# An antibody Fv against a Nocardia Clp R domain-containing protein

Target, Clp R domain-containing protein from Nocardia: MTTADGLRFTEDYHAVLASAAQLARDRADGYVSVEHLVLAVLSDPDAIPTFELQYRMGVDVEEFANRLVKFLDAPIPAPGNYRVRSLDGTTVEYPTDTTE

Starting Fv, with heavy (H:) and light (L:) chains each numbered sequentially: VH: EVQLQQPGPVLVKPGPSVKISCKASGFTSTKFIIHWVKQSHGKSLEWIGLVHSYLREAYYNQQFKGKATLTVDTSSSTAYMDLNSLTSEDSAVYYCTRAGEFSFSFAVWGTGTTVTVSS VL: QIVLTQSPALMAASPGEKVTITCSVSSSSISSKVHWYQQKSETSPKPWIYGTSNLASGVPVRFSGSGSGTSYSLTISSMEAEDAATYYCQQNRARYTTFGGGTKLEIK

Predicted complex (target, then binder):
């Protein structure tokens, strides 16, 4: 597969796209997102980005992945509500609806 | 099914070197990371290091720098460990391993190669 | 570096007995997870528990893992003869991988 301007996609690129799509299907999310794509990369312990995070930068790859899953699990706020987040990833849905 | 195949026992003399193979099978990717682990008789497991086939980089436990050399031949999906300047302290079972998804625990272990250094 | 201390080094248990094996990590600021391997004589270690509490494929549900900080454990709710083996803990967050010294579990 190539882009419209002739750039070739690698085999690993296709594998990541397929893995992201399968993750979305397994979760029944109904869409494929950047978060699914990143999770697909992180699930491959041999992938360059995953190796760099785990072994060179000392990042807890599993915790990073868990935080993305929590993001995907978060429901879209009801109309009139706002999602408030902190730097630790905690989410609170706050109603803006007035009574009455 | 990913498998890691290692040679059977080897008997070697002190002084020279020995090269141990680890052939990966059950997948077609040329990108892989292989770890090596030493198990001395009556002792625990010791991590020797890892090699990345695509980056052609090896990372070592400081205790094994200068003792072990880790390489890979991507065309044959085979990792190698070369142990130099052999002494009786090098007598052990040597495993190659592959990390699993997310946790990076060692999900796949080779069959092990027993190296015996005898005088 | 990081030292993993397993206790006890050797134990025996009767069939049906509850077994607990511990793994202490020398610094809580460096490791947040421990993995466990089962090894029987003349065989390679087998993945057993990963990420502290997740059972590897094929591991009987009588096994469980728990812990946090500097203290981790592997528990067998009811010992069976096939559980006799050596168990190793491992950490892989502190730069390099390190293993515990092992716990040899025998059947009475």
């Amino acid at each position: 597969m190539t882009t419209a301007d002739g750039l070739r996609f690698t085999e690993d690129y296709h594998a990541v796209l397929a893995s992201a799509a399968q993750l979305a299907r397994d979760r029944a999310d109904g869409y494929v997102s950047v978060e699914h794509l990143v999770l697909a990369v992180l699930s491959d312990p041999d992938a360059i980005p995953t190796f760099e995070l785990q072994y060179r930068m000392g990042v807890d790859v599993e915790e990073f992945a868990n935080r993305l899953v929590k993001f995907l699990d978060a429901p879209i706020p009801a109309p009139g509500n706002y999602r408030v987040r902190s730097l630790d990833g905690t989410t609170v849905e706050y109603p803006t609806d007035t009574t009455e | 099914e990913v498998q890691l195949q290692q040679p059977g026992p080897v008997l070697v003399k002190p002084g020279p070197s020995v090269k141990i193979s680890c052939k990966a099978s059950g997948f077609t990717s040329t990108k892989f990371i292989i770890h090596w682990v030493k198990q001395s008789h009556g002792k625990s497991l010791e991590w020797i290091g890892l090699v990345h086939s695509y980056l052609r980089e090896a990372y070592y436990n400081q205790q094994f720098k200068g003792k072990a050399t880790l390489t890979v031949d991507t065309s044959s999906s085979t990792a190698y460990m070369d142990l130099n300047s052999l002494t009786s302290e090098d007598s052990a079972v040597y495993y190659c391993t592959r990390a699993g998804e997310f946790s990076f625990s060692f999900a796949v272990w080779g069959t092990g190669t027993t190296v015996t250094v005898s005088s | 570096q990081i030292v993993l201390t397993q206790s006890p080094a050797l134990m025996a248990a009767s069939p049906g007995e509850k077994v607990t094996i511990t793994c202490s990590v020398s610094s809580s600021s460096i490791s947040s997870k421990v993995h466990w391997y089962q090894q029987k004589s003349e065989t390679s270690p087998k993945p057993w528990i990963y990420g502290t509490s997740n059972l590897a494929s094929g591991v009987p549900v009588r096994f469980s893992g728990s812990g946090s900080g500097t203290s981790y454990s592997l528990t067998i709710s009811s010992m069976e003869a096939e559980d006799a083996a050596t168990y190793y803990c491992q950490q892989n967050r502190a730069r390099y991988t390190t293993f515990g010294g092992g716990t040899k579990l025998e059947i009475k």

All structures and binding effects here are computed rather than measured, and could be mistaken.

## The heavy-chain loops

Step 1. Does H:Ile33Arg/H:Ser103Tyr strengthen binding over the reference, the best design so far?

Prediction: No, binding gets much weaker. In the reference, H:Ile33 rests on target Phe51 and hydrogen-bonds through its backbone to target Asp46, while H:Ser103 grazes target Glu62. The variant has no reliable pose, so neither mutation can be singled out. The starting design remains the reference.

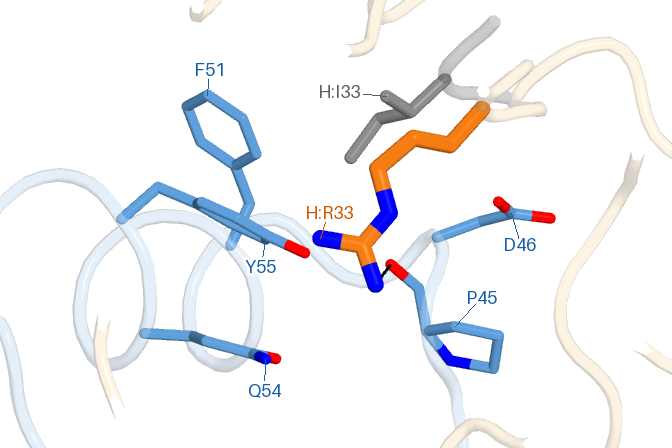
H:Ile33Arg near target Asp46 and Phe51, with the old side chain gray, the new one orange and target residues blue. These views use one predicted model apiece and draw its polar contacts as dashes; a bond that most other predictions lack is treated as absent in the text.

Step 2. Does H:Tyr59Gln/H:Phe102Tyr bind more tightly or more loosely?

Prediction: Neither; it binds about as well. H:Tyr59 contacts target Phe51 and Arg56, whereas glutamine lies against target Tyr55 and hydrogen-bonds to its backbone. H:Tyr102 keeps the ring's packing on target Leu42, Ser43, Glu62 and Ala65, adding a hydrogen bond to the target Leu39 backbone. The reference stays.

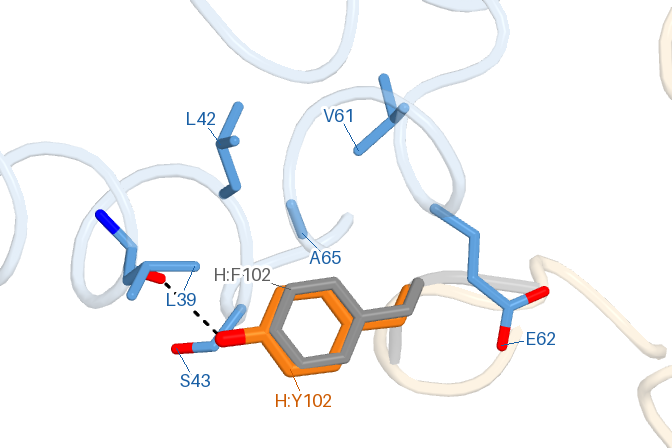
H:Phe102Tyr beside target Leu39, Leu42, Ser43 and Glu62.

Step 3. Would dropping H:Glu101Ile from the panel mean missing a better binder?

Prediction: No, it binds about the same and is not kept. Both side chains lie against target Ser43. H:Phe102 gains a backbone hydrogen bond there, while H:His35 and H:Tyr59 lose hydrogen bonds to target Tyr55 and Arg56, respectively. Gains and losses may cancel.

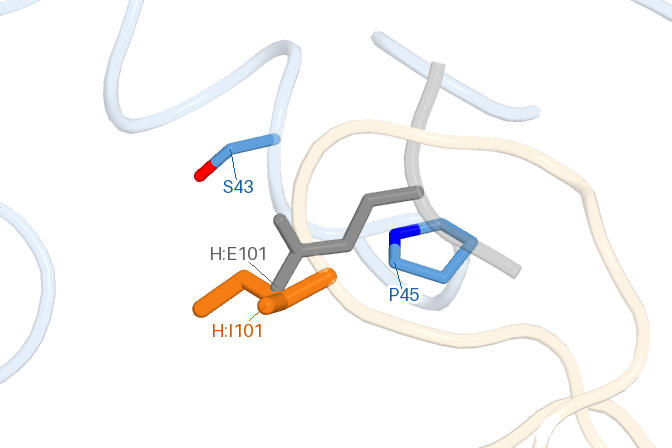
H:Glu101Ile beside target Ser43 and Pro45.

Step 4. How is binding affected by H:Leu50Lys/H:Ser103Arg?

Prediction: Very negatively, so the reference holds. H:Leu50 normally nestles against target Phe51 and Tyr55, and the variant finds no dependable placement. Burying a charge among these rings could be costly, although the bulky arginine at H:103 may also contribute.

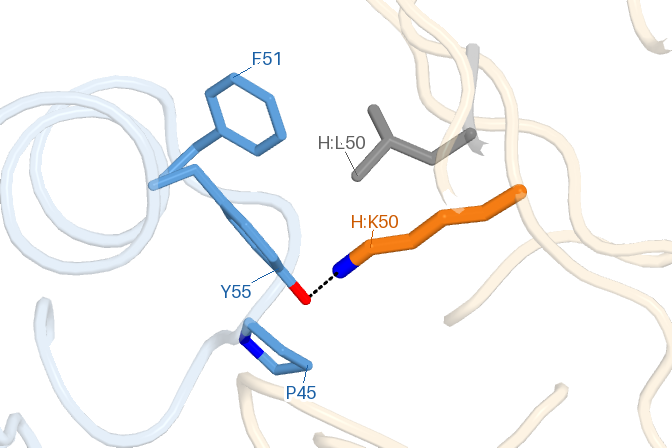
H:Leu50Lys near target Phe51 and Tyr55.

Step 5. Is H:Lys31Tyr/H:Arg98Asn an upgrade or a downgrade?

Prediction: A downgrade, and it is discarded. H:Lys31 forms a salt bridge with target Asp12, and H:Arg98 with target Asp46. Neutral replacements cannot supply that charge pairing, a plausible cause, though the variant's pose is uncertain and the mutations are not separated.

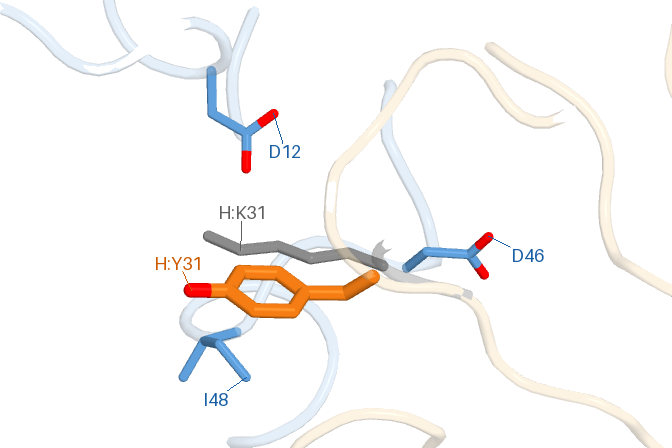
H:Lys31Tyr near target Asp12, Asp46 and Ile48.

Step 6. What is the effect of H:Ile33Phe/H:Glu101Leu on binding?

Prediction: Negative, and strongly so. No trustworthy pose emerges, and the reference stands. Since H:101 tolerates isoleucine, suspicion falls on H:33, where phenylalanine, like arginine earlier, may be too large beside target Phe51.

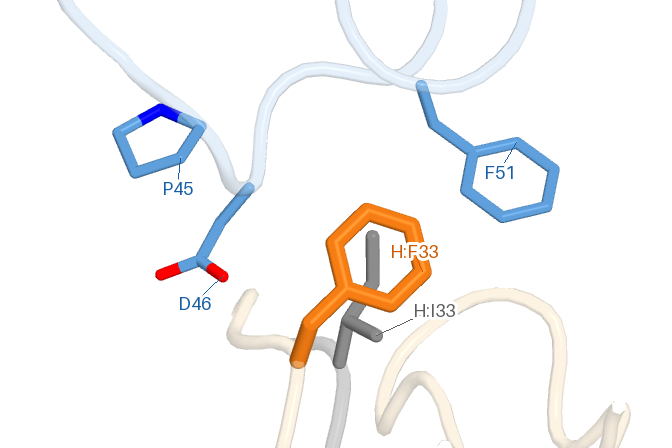
H:Ile33Phe near target Pro45, Asp46 and Phe51.

Step 7. Does H:His52Trp strengthen binding?

Prediction: No, binding gets weaker, and histidine stays. H:His52 hydrogen-bonds to the backbone of target Asp46 and touches target Ile48 and Phe51. Tryptophan's larger ring probably cannot reproduce that fit, but the variant's placement is too uncertain to show this.

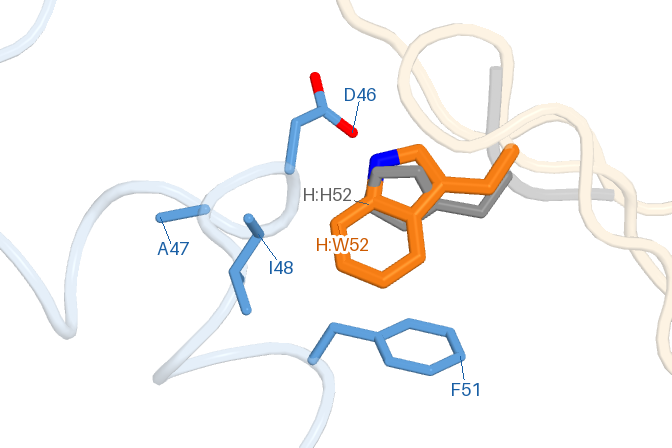
H:His52Trp near target Asp46, Ile48 and Phe51.

## CDR-H3 and its surroundings

Step 8. Does H:Glu101Lys/H:Ser103Pro bind more tightly or more loosely?

Prediction: More tightly, and it becomes the reference. H:Lys101 only brushes target Ser43 and Pro45, and H:Pro103 has no lasting target contact. Nearby contacts shift much as in step 3, so they explain little. Lysine may suit the acidic surface around target Asp44 and Asp46, and proline may stiffen the loop, but neither is tested alone.

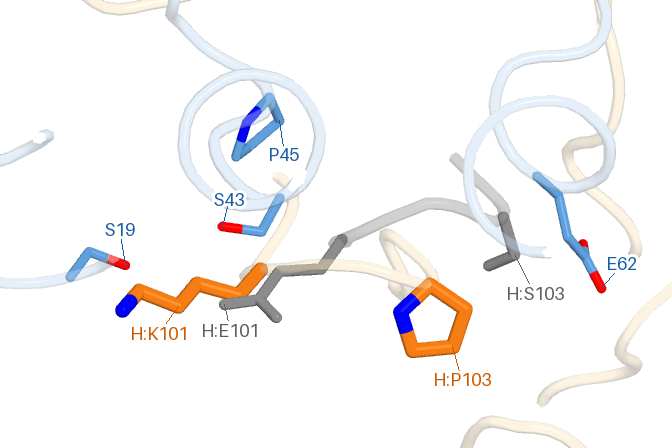
H:Glu101Lys/H:Ser103Pro with target Ser43, Pro45 and Glu62.

Step 9. Would leaving out H:Phe32Met/H:His35Phe mean missing a better binder?

Prediction: No, leave it out; binding declines. Either residue at H:32 only skims target Asp46. H:Phe35 packs against target Tyr55 more fully than histidine now does, and L:Ala94 gains a backbone hydrogen bond to target Gln54. These contacts do not explain the decline.

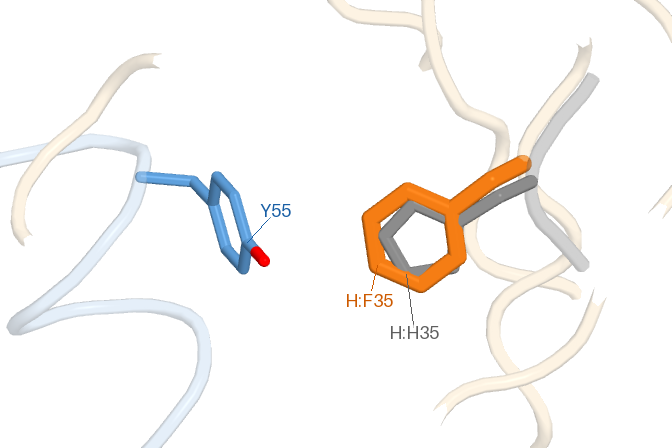
H:His35Phe beside target Tyr55.

Step 10. How is binding affected by H:Ala99Leu/L:Ile30Ser?

Prediction: Positively, and both mutations carry forward. Leucine offers target Pro45 more nonpolar surface than alanine does. In CDR-L1, L:Ile30 has no stable target contact, whereas serine lightly meets target Glu63 and Lys70, plausible neighbours for a polar group. L:Arg95 also gains a hydrogen bond to the target Tyr55 backbone. Either mutation could be responsible.

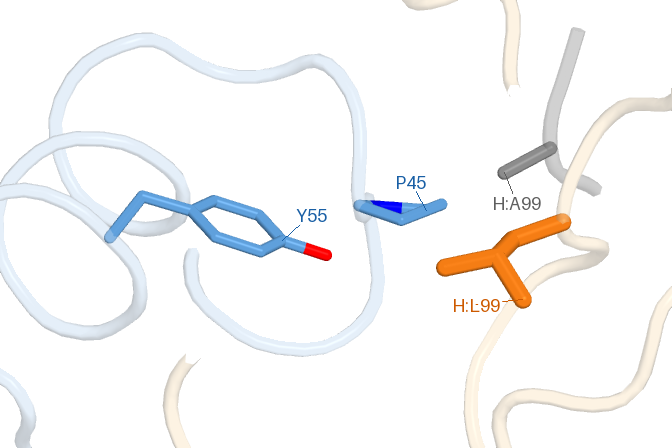
H:Ala99Leu with target Pro45 and Tyr55.

Step 11. Is H:Phe102Asn an upgrade or a downgrade?

Prediction: A downgrade, so phenylalanine remains. Asparagine retains the packing and backbone hydrogen bond with target Ser43 but loses the ring's contacts with target Glu62, Ala65 and Asn66. Together with the tolerated tyrosine in step 2, this suggests that a broad aromatic face matters here.

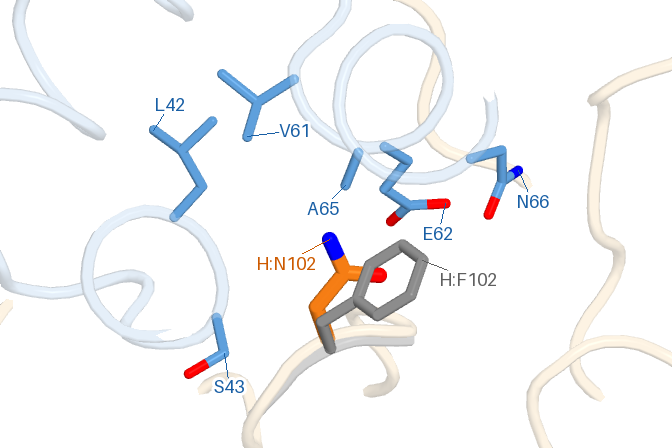
H:Phe102Asn among target Ser43, Glu62, Ala65 and Asn66.

Step 12. What does H:Phe104Leu/L:Ala94Val do to binding?

Prediction: Negative, by a wide margin; neither is kept. H:Phe104 reaches target Ser43, Pro45, Val61 and Glu62. Leucine retains only Pro45 and Glu62, and its backbone no longer hydrogen-bonds to the latter. L:Val94 still sits on target Gly58 and Asp60 but loses the backbone hydrogen bond to target Gln54. Both losses may count.

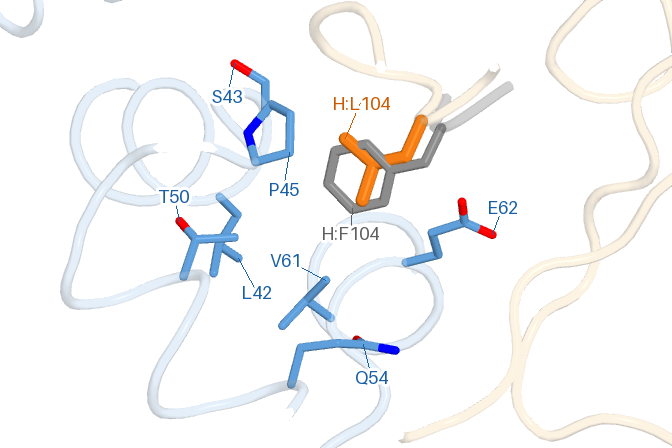
H:Phe104Leu among target Ser43, Pro45, Val61 and Glu62.

Step 13. Does H:Gly100Ser strengthen binding?

Prediction: Yes, it strengthens binding, giving a new reference. Serine, like glycine, hardly touches target Pro45. However, H:Lys101 now settles against target Ser43 and Asp44, and H:Tyr54 against target Ile48. The benefit seems indirect: replacing flexible glycine may steady CDR-H3.

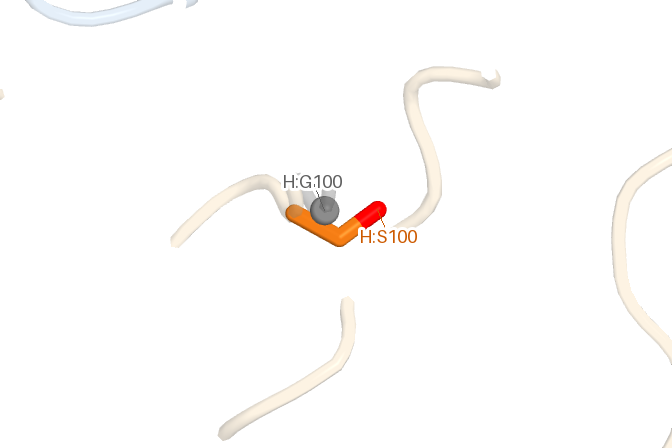
H:Gly100Ser, with no target residue close enough to be drawn.

## The nonpolar contacts and the light-chain rim

Step 14. Does H:Leu50Met/H:Tyr54Met bind more tightly or more loosely?

Prediction: More loosely, so the reference is unchanged. H:Met50 still meets target Phe51 and Tyr55, but H:Met54 largely gives up tyrosine's contact with target Ile48. That lost packing, or methionine's greater flexibility at either position, could be the cost.

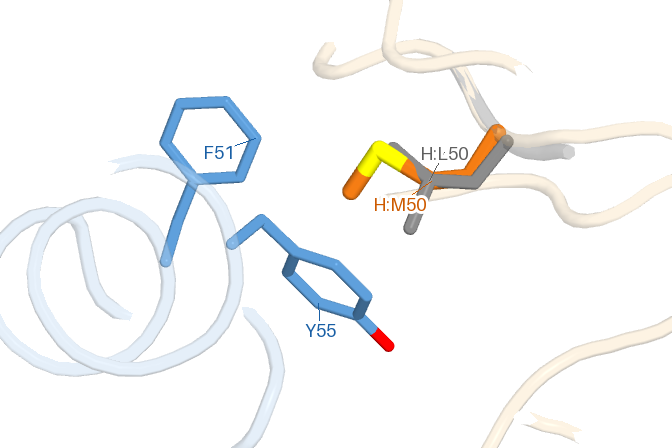
H:Leu50Met beside target Phe51 and Tyr55.

Step 15. Would dropping H:Phe104Ala mean missing a better binder?

Prediction: No, drop it; binding declines. The ring spans target Ser43, Pro45, Thr50, Val61 and Glu62, while alanine manages only a faint touch on Glu62 and loses the backbone hydrogen bond. This single mutation supports the inference from step 12 that smaller side chains leave the site underfilled.

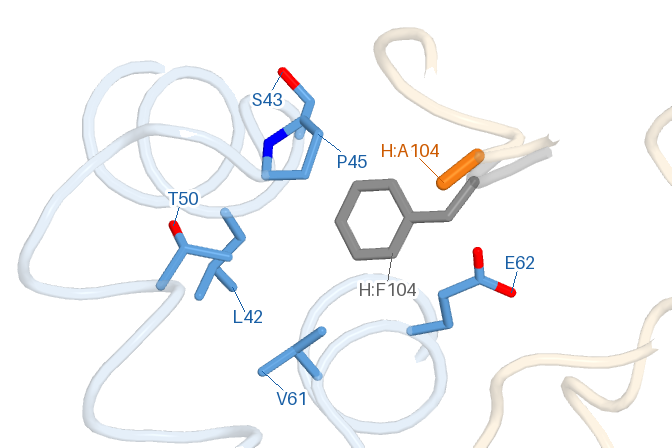
H:Phe104Ala among target Pro45, Thr50, Val61 and Glu62.

Step 16. How is binding affected by H:Leu50Phe/H:Leu99Ala?

Prediction: Very negatively, and both leucines stay. H:Phe50 still contacts target Phe51 and Tyr55, and H:Ala99 target Pro45. Yet framework residue H:Trp47 loses target Tyr55, and H:Lys101 loses target Asp44. The larger ring may disturb its neighbours, while the return to alanine may undo part of step 10's gain.

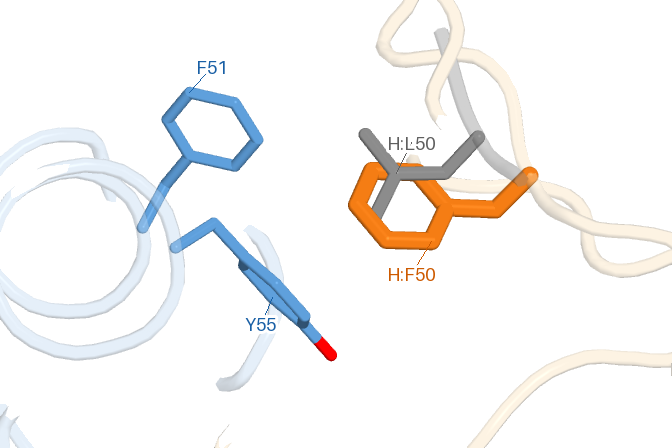
H:Leu50Phe beside target Phe51 and Tyr55.

Step 17. Is L:Ser29Asp/L:Ala94Pro an upgrade or a downgrade?

Prediction: Neither; a sideways move that is not adopted. L:Asp29 trades a hydrogen bond with target Glu63 for like charges near target Asp60 and Glu63, and L:Arg93 loses its salt bridge to Asp60. L:Pro94 spreads over target Gly58, Val59 and Asp60, and its neighbours take over the backbone hydrogen bonding to target Gln54. These effects may offset each other.

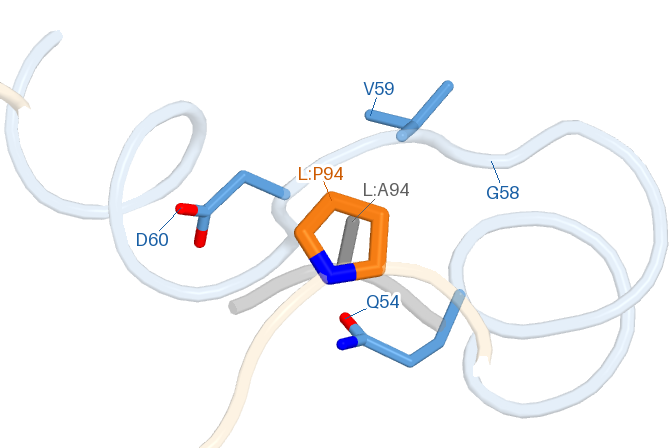
L:Ala94Pro beside target Gln54, Gly58, Val59 and Asp60.

## What the target wants

The best design is the reference from step 13, carrying H:Ala99Leu/H:Gly100Ser/H:Glu101Lys/H:Ser103Pro/L:Ile30Ser. It is predicted to bind far better than the start, with a confidently modelled interface.

Final Fv: VH: EVQLQQPGPVLVKPGPSVKISCKASGFTSTKFIIHWVKQSHGKSLEWIGLVHSYLREAYYNQQFKGKATLTVDTSSSTAYMDLNSLTSEDSAVYYCTRLSKFPFSFAVWGTGTTVTVSS VL: QIVLTQSPALMAASPGEKVTITCSVSSSSSSSKVHWYQQKSETSPKPWIYGTSNLASGVPVRFSGSGSGTSYSLTISSMEAEDAATYYCQQNRARYTTFGGGTKLEIK

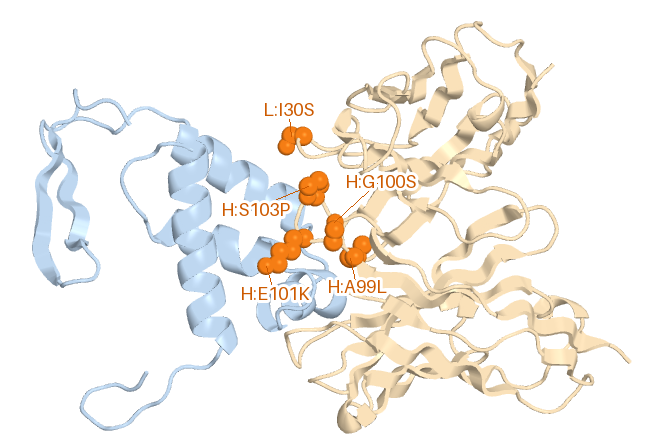
The whole final complex, with the target pale blue, the binder pale orange and side chains that differ from the start as orange spheres.

The predictions favor aromatic rings in CDR-H3: phenylalanine at H:104 between target Pro45, Thr50 and Val61, and phenylalanine or perhaps tyrosine at H:102 against target Ser43 and Glu62. Around them, they favor leucine at H:99, serine at H:100, and lysine at H:101 combined with proline at H:103.

Against target Phe51 and Tyr55, they favor medium aliphatic side chains, H:Ile33 and H:Leu50, although the alternatives appear only in paired mutations. H:His52 supplies a compact hydrogen-bonding ring, and H:Tyr54 covers target Ile48.

The target's acidic residues pair with positive or small polar groups: Asp12 with H:Lys31, Asp46 with H:Arg98, Asp60 with L:Arg93, and Glu63 with the CDR-L1 serines.

The predictions argue against shrinking the rings at H:102 and H:104 or putting tryptophan at H:52. Less directly, they discourage bulk or charge at H:33 and H:50, and removing the heavy chain's salt bridges together.